# Side-chain replacements in a minibinder against an IS200/IS605 transposase

The target is an IS200/IS605 family transposase from Bacteroidota, possibly a single domain of it. Its site is mostly helical, mixing hydrophobic and charged side chains beside a loop bearing a histidine and two arginines.

Target sequence: MAYLKIWIHAVWGTKNRQPILKPPILNTICTHIAGNAKDKGIYIDRINGHDDHVHVLMLLKADLSIAKQIQLLKGESAYWANKNNLINGVFEWSAQYFAASVSNDKVNLVRNYIDRQQTHHQRRTFQEEYQIFLKGIGYIEGDFS

Starting binder sequence: SEEERAALENRALDVFYEALDAAWDVFKRNGVKDPVAVFTAETNEEVLEMIKGMSEEDQQKVLEGVKLFREFKAIAAKIA

Backbone model:
């Protein structure tokens, strides 16, 4: 068995940025994602978000691609949300996601960033803020465009 | 130390949000299309060129935000 410690900060939004995650729905969906991840052996260190998106800090499993791991979390949570009528109407995530690896020395900074998501998004989109944050901590901008 | 590292991490995020709060309303009322480019410009001369159509008061708020963002970058670099 390989020892693997690769931290991933993933971000994805709701379809068309619909603000469907208003309280208490955000806590409900985040709690469900964390429980499903645990059942799949995916370690989630932090999950939080705001009205139209979630942030996840997680370890990459040795036998999954980043894309597959994120799809497992997004797909199951959308299915569960619809099965349980979590919102009025159809619950959908955007097809897009954003992900970056996190060096061990920056993990606590990213944890704190994720913990603050509900406080600071009233004035800016998550995409605008996340791009500025990544540039500030020295990450190369990914395929955002 | 662990305590010094935690203090740097908290200060970094405080400064990051202070940078955004200083400039964001100015960007919105002046129709700035690319806030990322303004925050990441290497020199104040480059920033001033990007915002040359703004009032003097608005320019100073943007420069304050950019200064704070550069401070965020410096603190983040120390967390290594």
């Amino acid at each position: 068995m390989a020892y693997l410690k690769i931290w991933i900060h993933a971000v994805w939004g709701t379809k068309n940025r619909q603000p469907i995650l208003k309280p208490p729905i955000l806590n409900t969906i985040c709690t469900h994602i964390a429980g499903n991840a645990k059942d799949k052996g995916i370690y989630i260190d932090r999950i939080n978000g705001h009205d139209d998106h979630v942030h996840v800090l997680m370890l990459l499993k040795a036998d999954l691609s980043i894309a597959k791991q994120i799809q497992l979390l997004k797909g199951e949570s959308a299915y569960w949300a619809n099965k349980n009528n979590l919102i009025n109407g159809v619950f959908e995530w955007s097809a897009q996601y954003f992900a970056a690896s996190v060096s061990n020395d920056k993990v606590n900074l990213v944890r704190n960033y994720i913990d603050r998501q509900q406080t600071h998004h009233q004035r800016r989109t998550f995409q605008e803020e996340y791009q500025i944050f990544l540039k500030g901590i020295g990450y190369i901008e990914g395929d955002f465009s | 130390s662990e305590e010094e590292r935690a203090a740097l991490e908290n200060r970094a995020l405080d400064v990051f949000y202070e940078a955004l709060d200083a400039a964001w309303d100015v960007f919105k009322r002046n129709g700035v299309k690319d806030p990322v480019a303004v925050f990441t410009a290497e020199t104040n001369e480059e920033v001033l060129e990007m915002i040359k159509g703004m009032s003097e008061e608005d320019q100073q708020k943007v420069l304050e935000g950019v200064k704070l963002f550069r401070e965020f970058k410096a603190i983040a670099a120390k967390i290594a």

All structures and outcomes here are computational predictions about the interface, not measurements. The binder has 80 residues, so residues numbered above 100 belong to the target. Each design is built on and compared with the incumbent, the best design so far.

## D25E and V36E

With D25E and V36E, the modelled interaction gets much weaker, and no reliable complex emerges. D25, on helix 1, only grazes target R123, whereas V36, on helix 2, rests against I132 and K135. A charge beside I132 may be costly, though either replacement could be responsible.

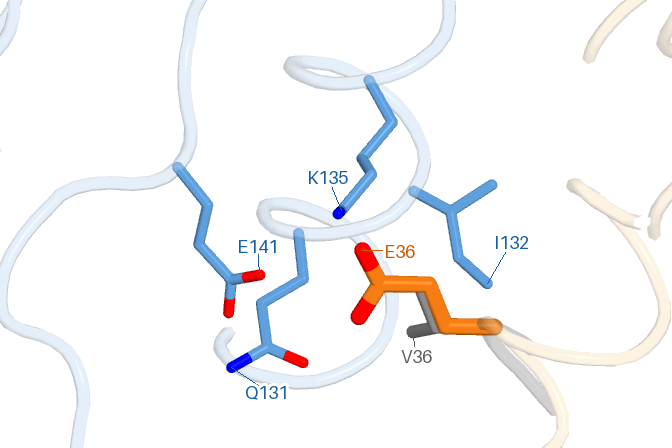
V36E laid onto the incumbent's pose, with the old side chain gray, the new one orange, and target residues including I132 and K135 blue. Throughout, dashed lines are the polar contacts of just the one model drawn; the text goes by what most predictions agree on, which may be fewer bonds.

## F72N and I79V

The F72N and I79V design comes out far behind in the prediction. F72, on helix 4, covers target F133, G136 and I137, while I79, in the binder's tail, meets L109. The new contacts are uncertain, but small, polar asparagine seems a poor cover for a hydrophobic patch.

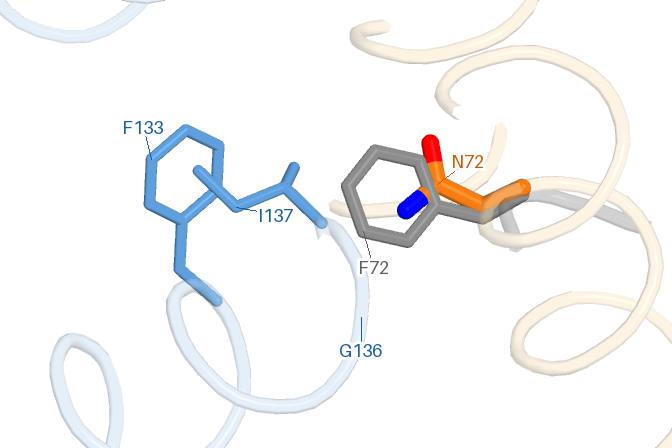
F72N superimposed on the incumbent's pose, beside target F133, G136 and I137.

## L20E and A76Y

Together, L20E and A76Y are predicted to be strongly deleterious, leaving the binder's placement unresolved. L20, on helix 1, lies among target R124, E129 and I132, and A76, on helix 4, touches I137. Glutamate might be repelled by E129, and tyrosine might be too bulky.

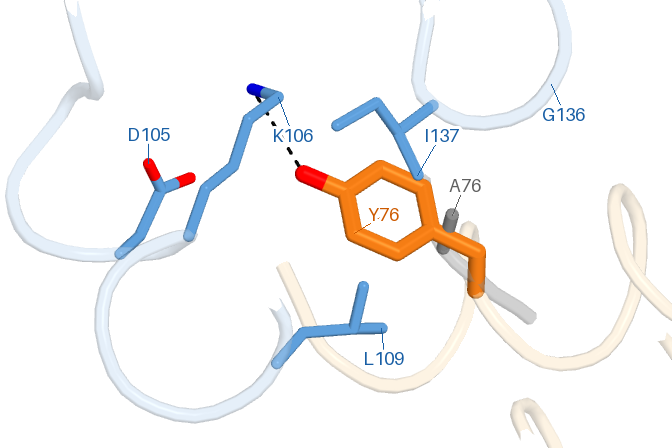
A76Y near target L109, G136 and I137.

## A76L and I79V

A76L with I79V is predicted to be neutral, so the starting design remains the incumbent. L76 keeps target I137 and reaches L109, while the shorter V79 releases L109 and binder F72 loses I137. These hydrophobic gains and losses plausibly cancel. Tolerance of I79V here points toward F72N as the earlier problem.

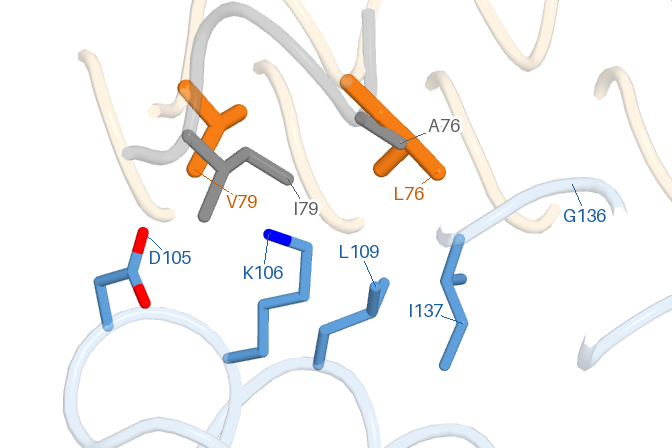
A76L and I79V with target K106, L109 and I137.

## Y17Q and F72L

Y17Q and F72L finish about level with the incumbent in the prediction and are not kept. Y17, on helix 1, lies against target Y113, H120 and E129 and hydrogen-bonds to E129; glutamine instead hydrogen-bonds to H120. L72 retains only G136, but binder L13 picks up F133. Leucine may preserve hydrophobic character that asparagine cannot.

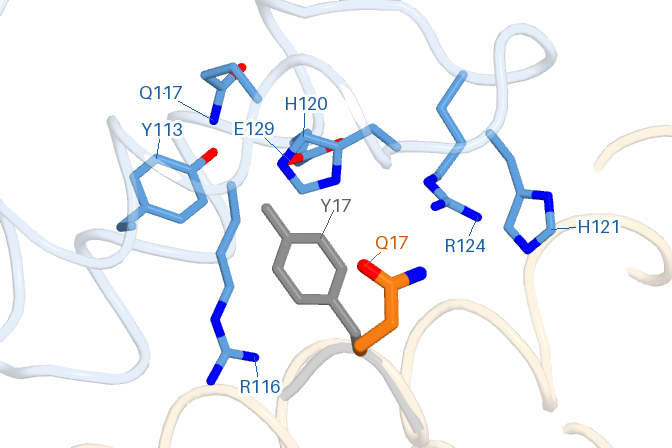
Y17Q among target Y113, H120 and E129.

## D14V and F69Y

The predicted effect of D14V with F69Y is strongly negative. Valine cannot form the salt bridge that D14, on helix 1, makes with target R116. F69, on helix 4, contacts I132 and G136, where an added hydroxyl may lack a partner. Without a dependable structure, both explanations remain open.

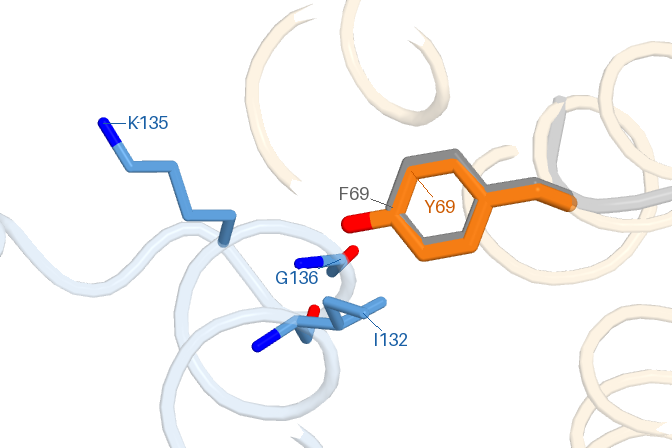
F69Y overlaid on the incumbent's pose, near target I132, K135 and G136.

## L13Y and L20K

L13Y and L20K are predicted to impair binding severely, and the binder finds no convincing position. L13, on helix 1, nestles among target L109, N112, Y113 and R116, perhaps too snugly for tyrosine. Designs with either charge at position 20 fare badly, suggesting a need for hydrophobic contact with I132.

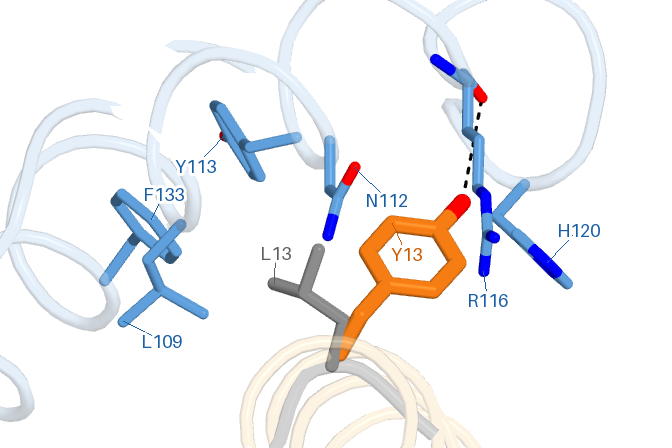
L13Y amid target L109, N112, Y113 and R116.

## D21N and D25N

After D21N and D25N, the modelled interaction is far weaker and its geometry uncertain. D21, on helix 1, forms salt bridges with target R123 and R124, and D25 lies near R123. Asparagine keeps roughly the same shape without the charge, so negative charge facing this loop appears important.

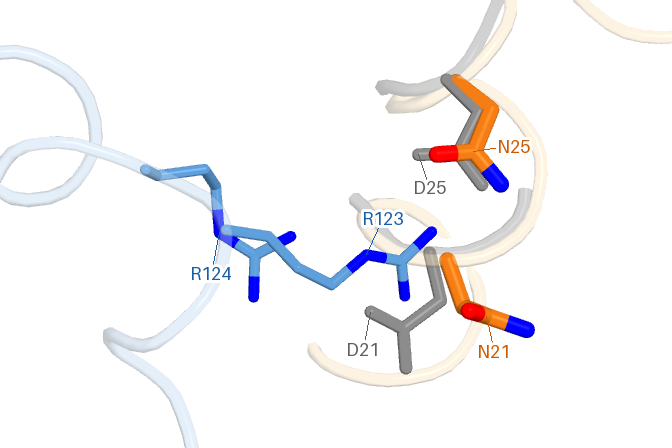
D21N and D25N placed on the incumbent's pose, opposite target R123 and R124.

## K28N and K73F

K28N with K73F falls far behind in the prediction, yielding no trustworthy arrangement. K28, on helix 1, only brushes target R123 and E128, and K73, on helix 4, contacts G136. These modest contacts do not explain so large a loss.

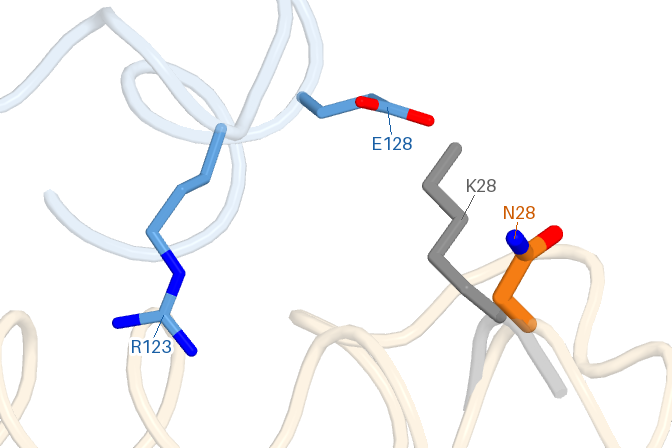
K28N mapped onto the incumbent's pose, with target R123 and E128.

## D25E and V36M

Combining D25E and V36M is predicted to be highly deleterious, with no clear binding mode. Methionine is hydrophobic but longer than valine, so space against target I132 and K135 may be limited. However, D25E also accompanies V36E and could contribute to both losses.

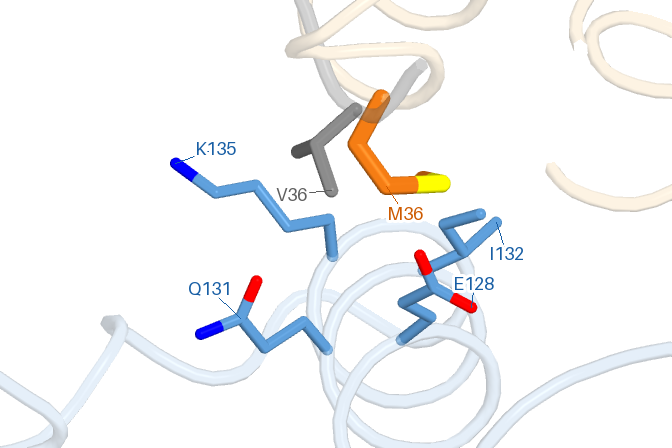
V36M set on the incumbent's pose, near target E128, Q131, I132 and K135.

## F16V and V36D

F16V and V36D have a large negative predicted effect, and the new contacts cannot be assigned. F16, on helix 1, spans target E129, I132 and F133. Valine probably leaves a gap there, while aspartate at position 36 would bring charge against I132.

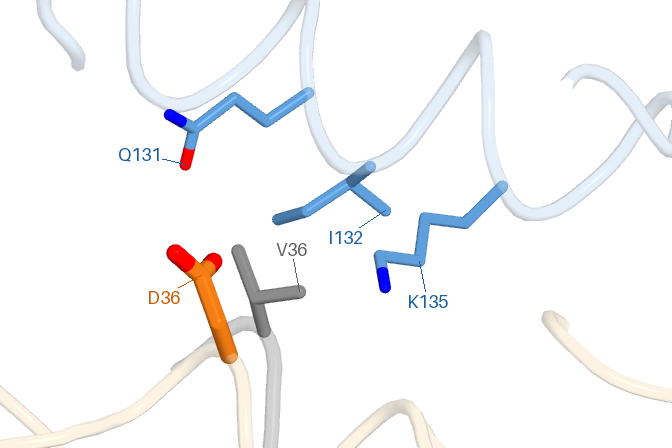
V36D laid over the incumbent's pose, beside target Q131, I132 and K135.

## V26A and K28E

V26A and K28E are predicted to improve binding, and this design becomes the incumbent. Position 26, on helix 1, has no persistent target contact before or after. E28 forms a salt bridge with target R123, which lysine only skims. Turning repulsion into attraction is the likely reason, although the replacements are not tested separately.

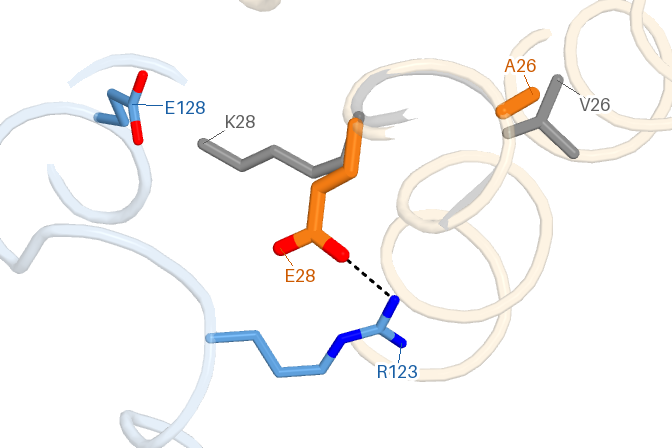
K28E and V26A with target R123 and E128.

## Y17D and A76L

With Y17D and A76L, the modelled interaction is essentially unchanged, and neither is carried forward. D17 trades tyrosine's contacts for a salt bridge with target R116, and L76 again reaches L109. Meanwhile binder E28 loses its bridge to R123 and I79 loses L109, possibly offsetting the gains.

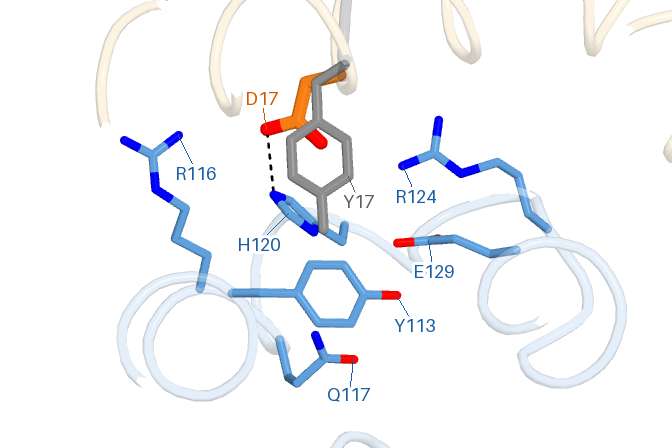
Y17D among target Y113, R116, H120 and E129.

## W24D and F39M

W24D with F39M comes out far ahead in the prediction and becomes the incumbent. W24, on helix 1, leans against target R124, E128 and I132; aspartate keeps only R124 but adds a salt bridge to it. On helix 2, M39 preserves phenylalanine's contact with I132, and V36 gains E128 and Q131. Better charge pairing may help, and removing two bulky rings may let helix 2 settle closer.

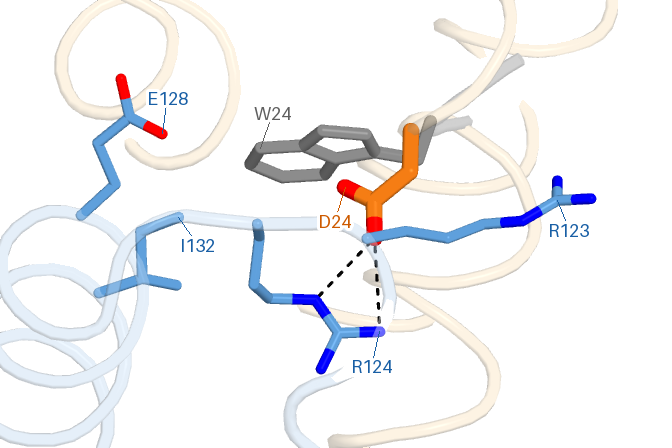
W24D with target R123, R124, E128 and I132.

## M39I and E64K

The modelled interaction gets weaker with M39I and E64K, so the incumbent stands. I39 still touches target I132, and position 64, on helix 4, has no lasting target contact either way. Contacts are even gained elsewhere, so they leave the decline unexplained. Isoleucine's branching or the added positive charge could matter.

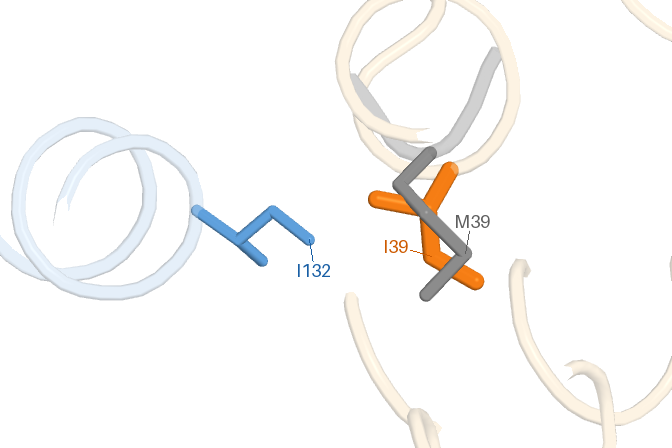
M39I beside target I132.

## Y17M and V36L

Y17M and V36L are predicted to impair binding greatly, leaving no well-defined complex. Methionine cannot reproduce Y17's hydrogen bond to target E129, and leucine must fit where V36 meets E128, Q131, I132 and K135. Since position 17 accepts other replacements, crowding at position 36 seems the likelier cause.

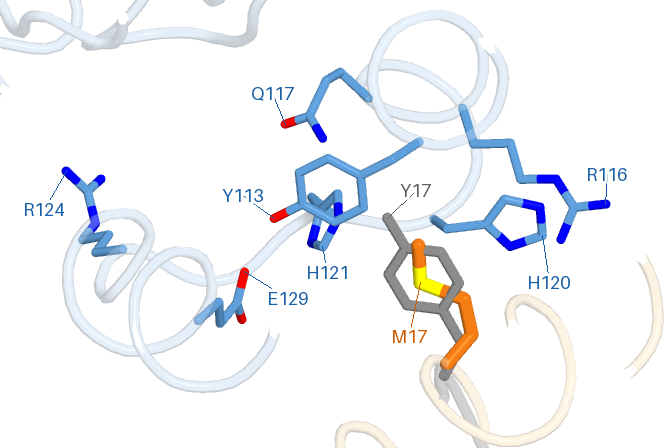
Y17M near target Y113, H120 and E129.

## The final design

The best design carries W24D, V26A, K28E and F39M, and comes out far ahead of the start in the prediction.

Final sequence: SEEERAALENRALDVFYEALDAADDAFERNGVKDPVAVMTAETNEEVLEMIKGMSEEDQQKVLEGVKLFREFKAIAAKIA

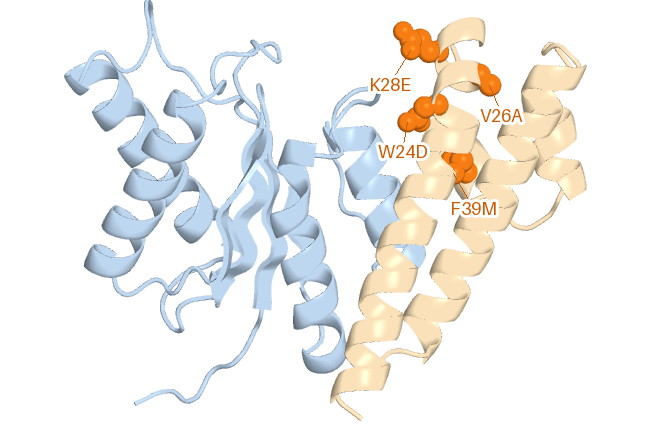
The whole final complex, with the target pale blue, the binder pale orange, and side chains that differ from the start as orange spheres.

## What this target wants from a binder

The predictions favor a hydrophobic face over target L109, Y113, I132, F133 and I137, supplied by binder L13, F16, L20, V36, M39, F69 and F72. Beside it, they favor acidic side chains facing the target's arginines: D14 for R116, D21 and D24 for R124, and D25 or E28 for R123. In the final model D25, rather than E28, bridges to R123, so the acidic patch may matter more than any single pairing.

There is some latitude: designs with glutamine or aspartate at binder position 17, leucine at 72 or 76, or valine at 79 are predicted to be neutral.

The predictions disfavor charging L20, neutralizing D14 or the D21 and D25 pair, shrinking F16, making F72 polar, and introducing tyrosine at 13, 69 or 76. Every design that replaces the compact V36 also falls far behind. Because all replacements come in pairs, these preferences for individual positions remain inferences.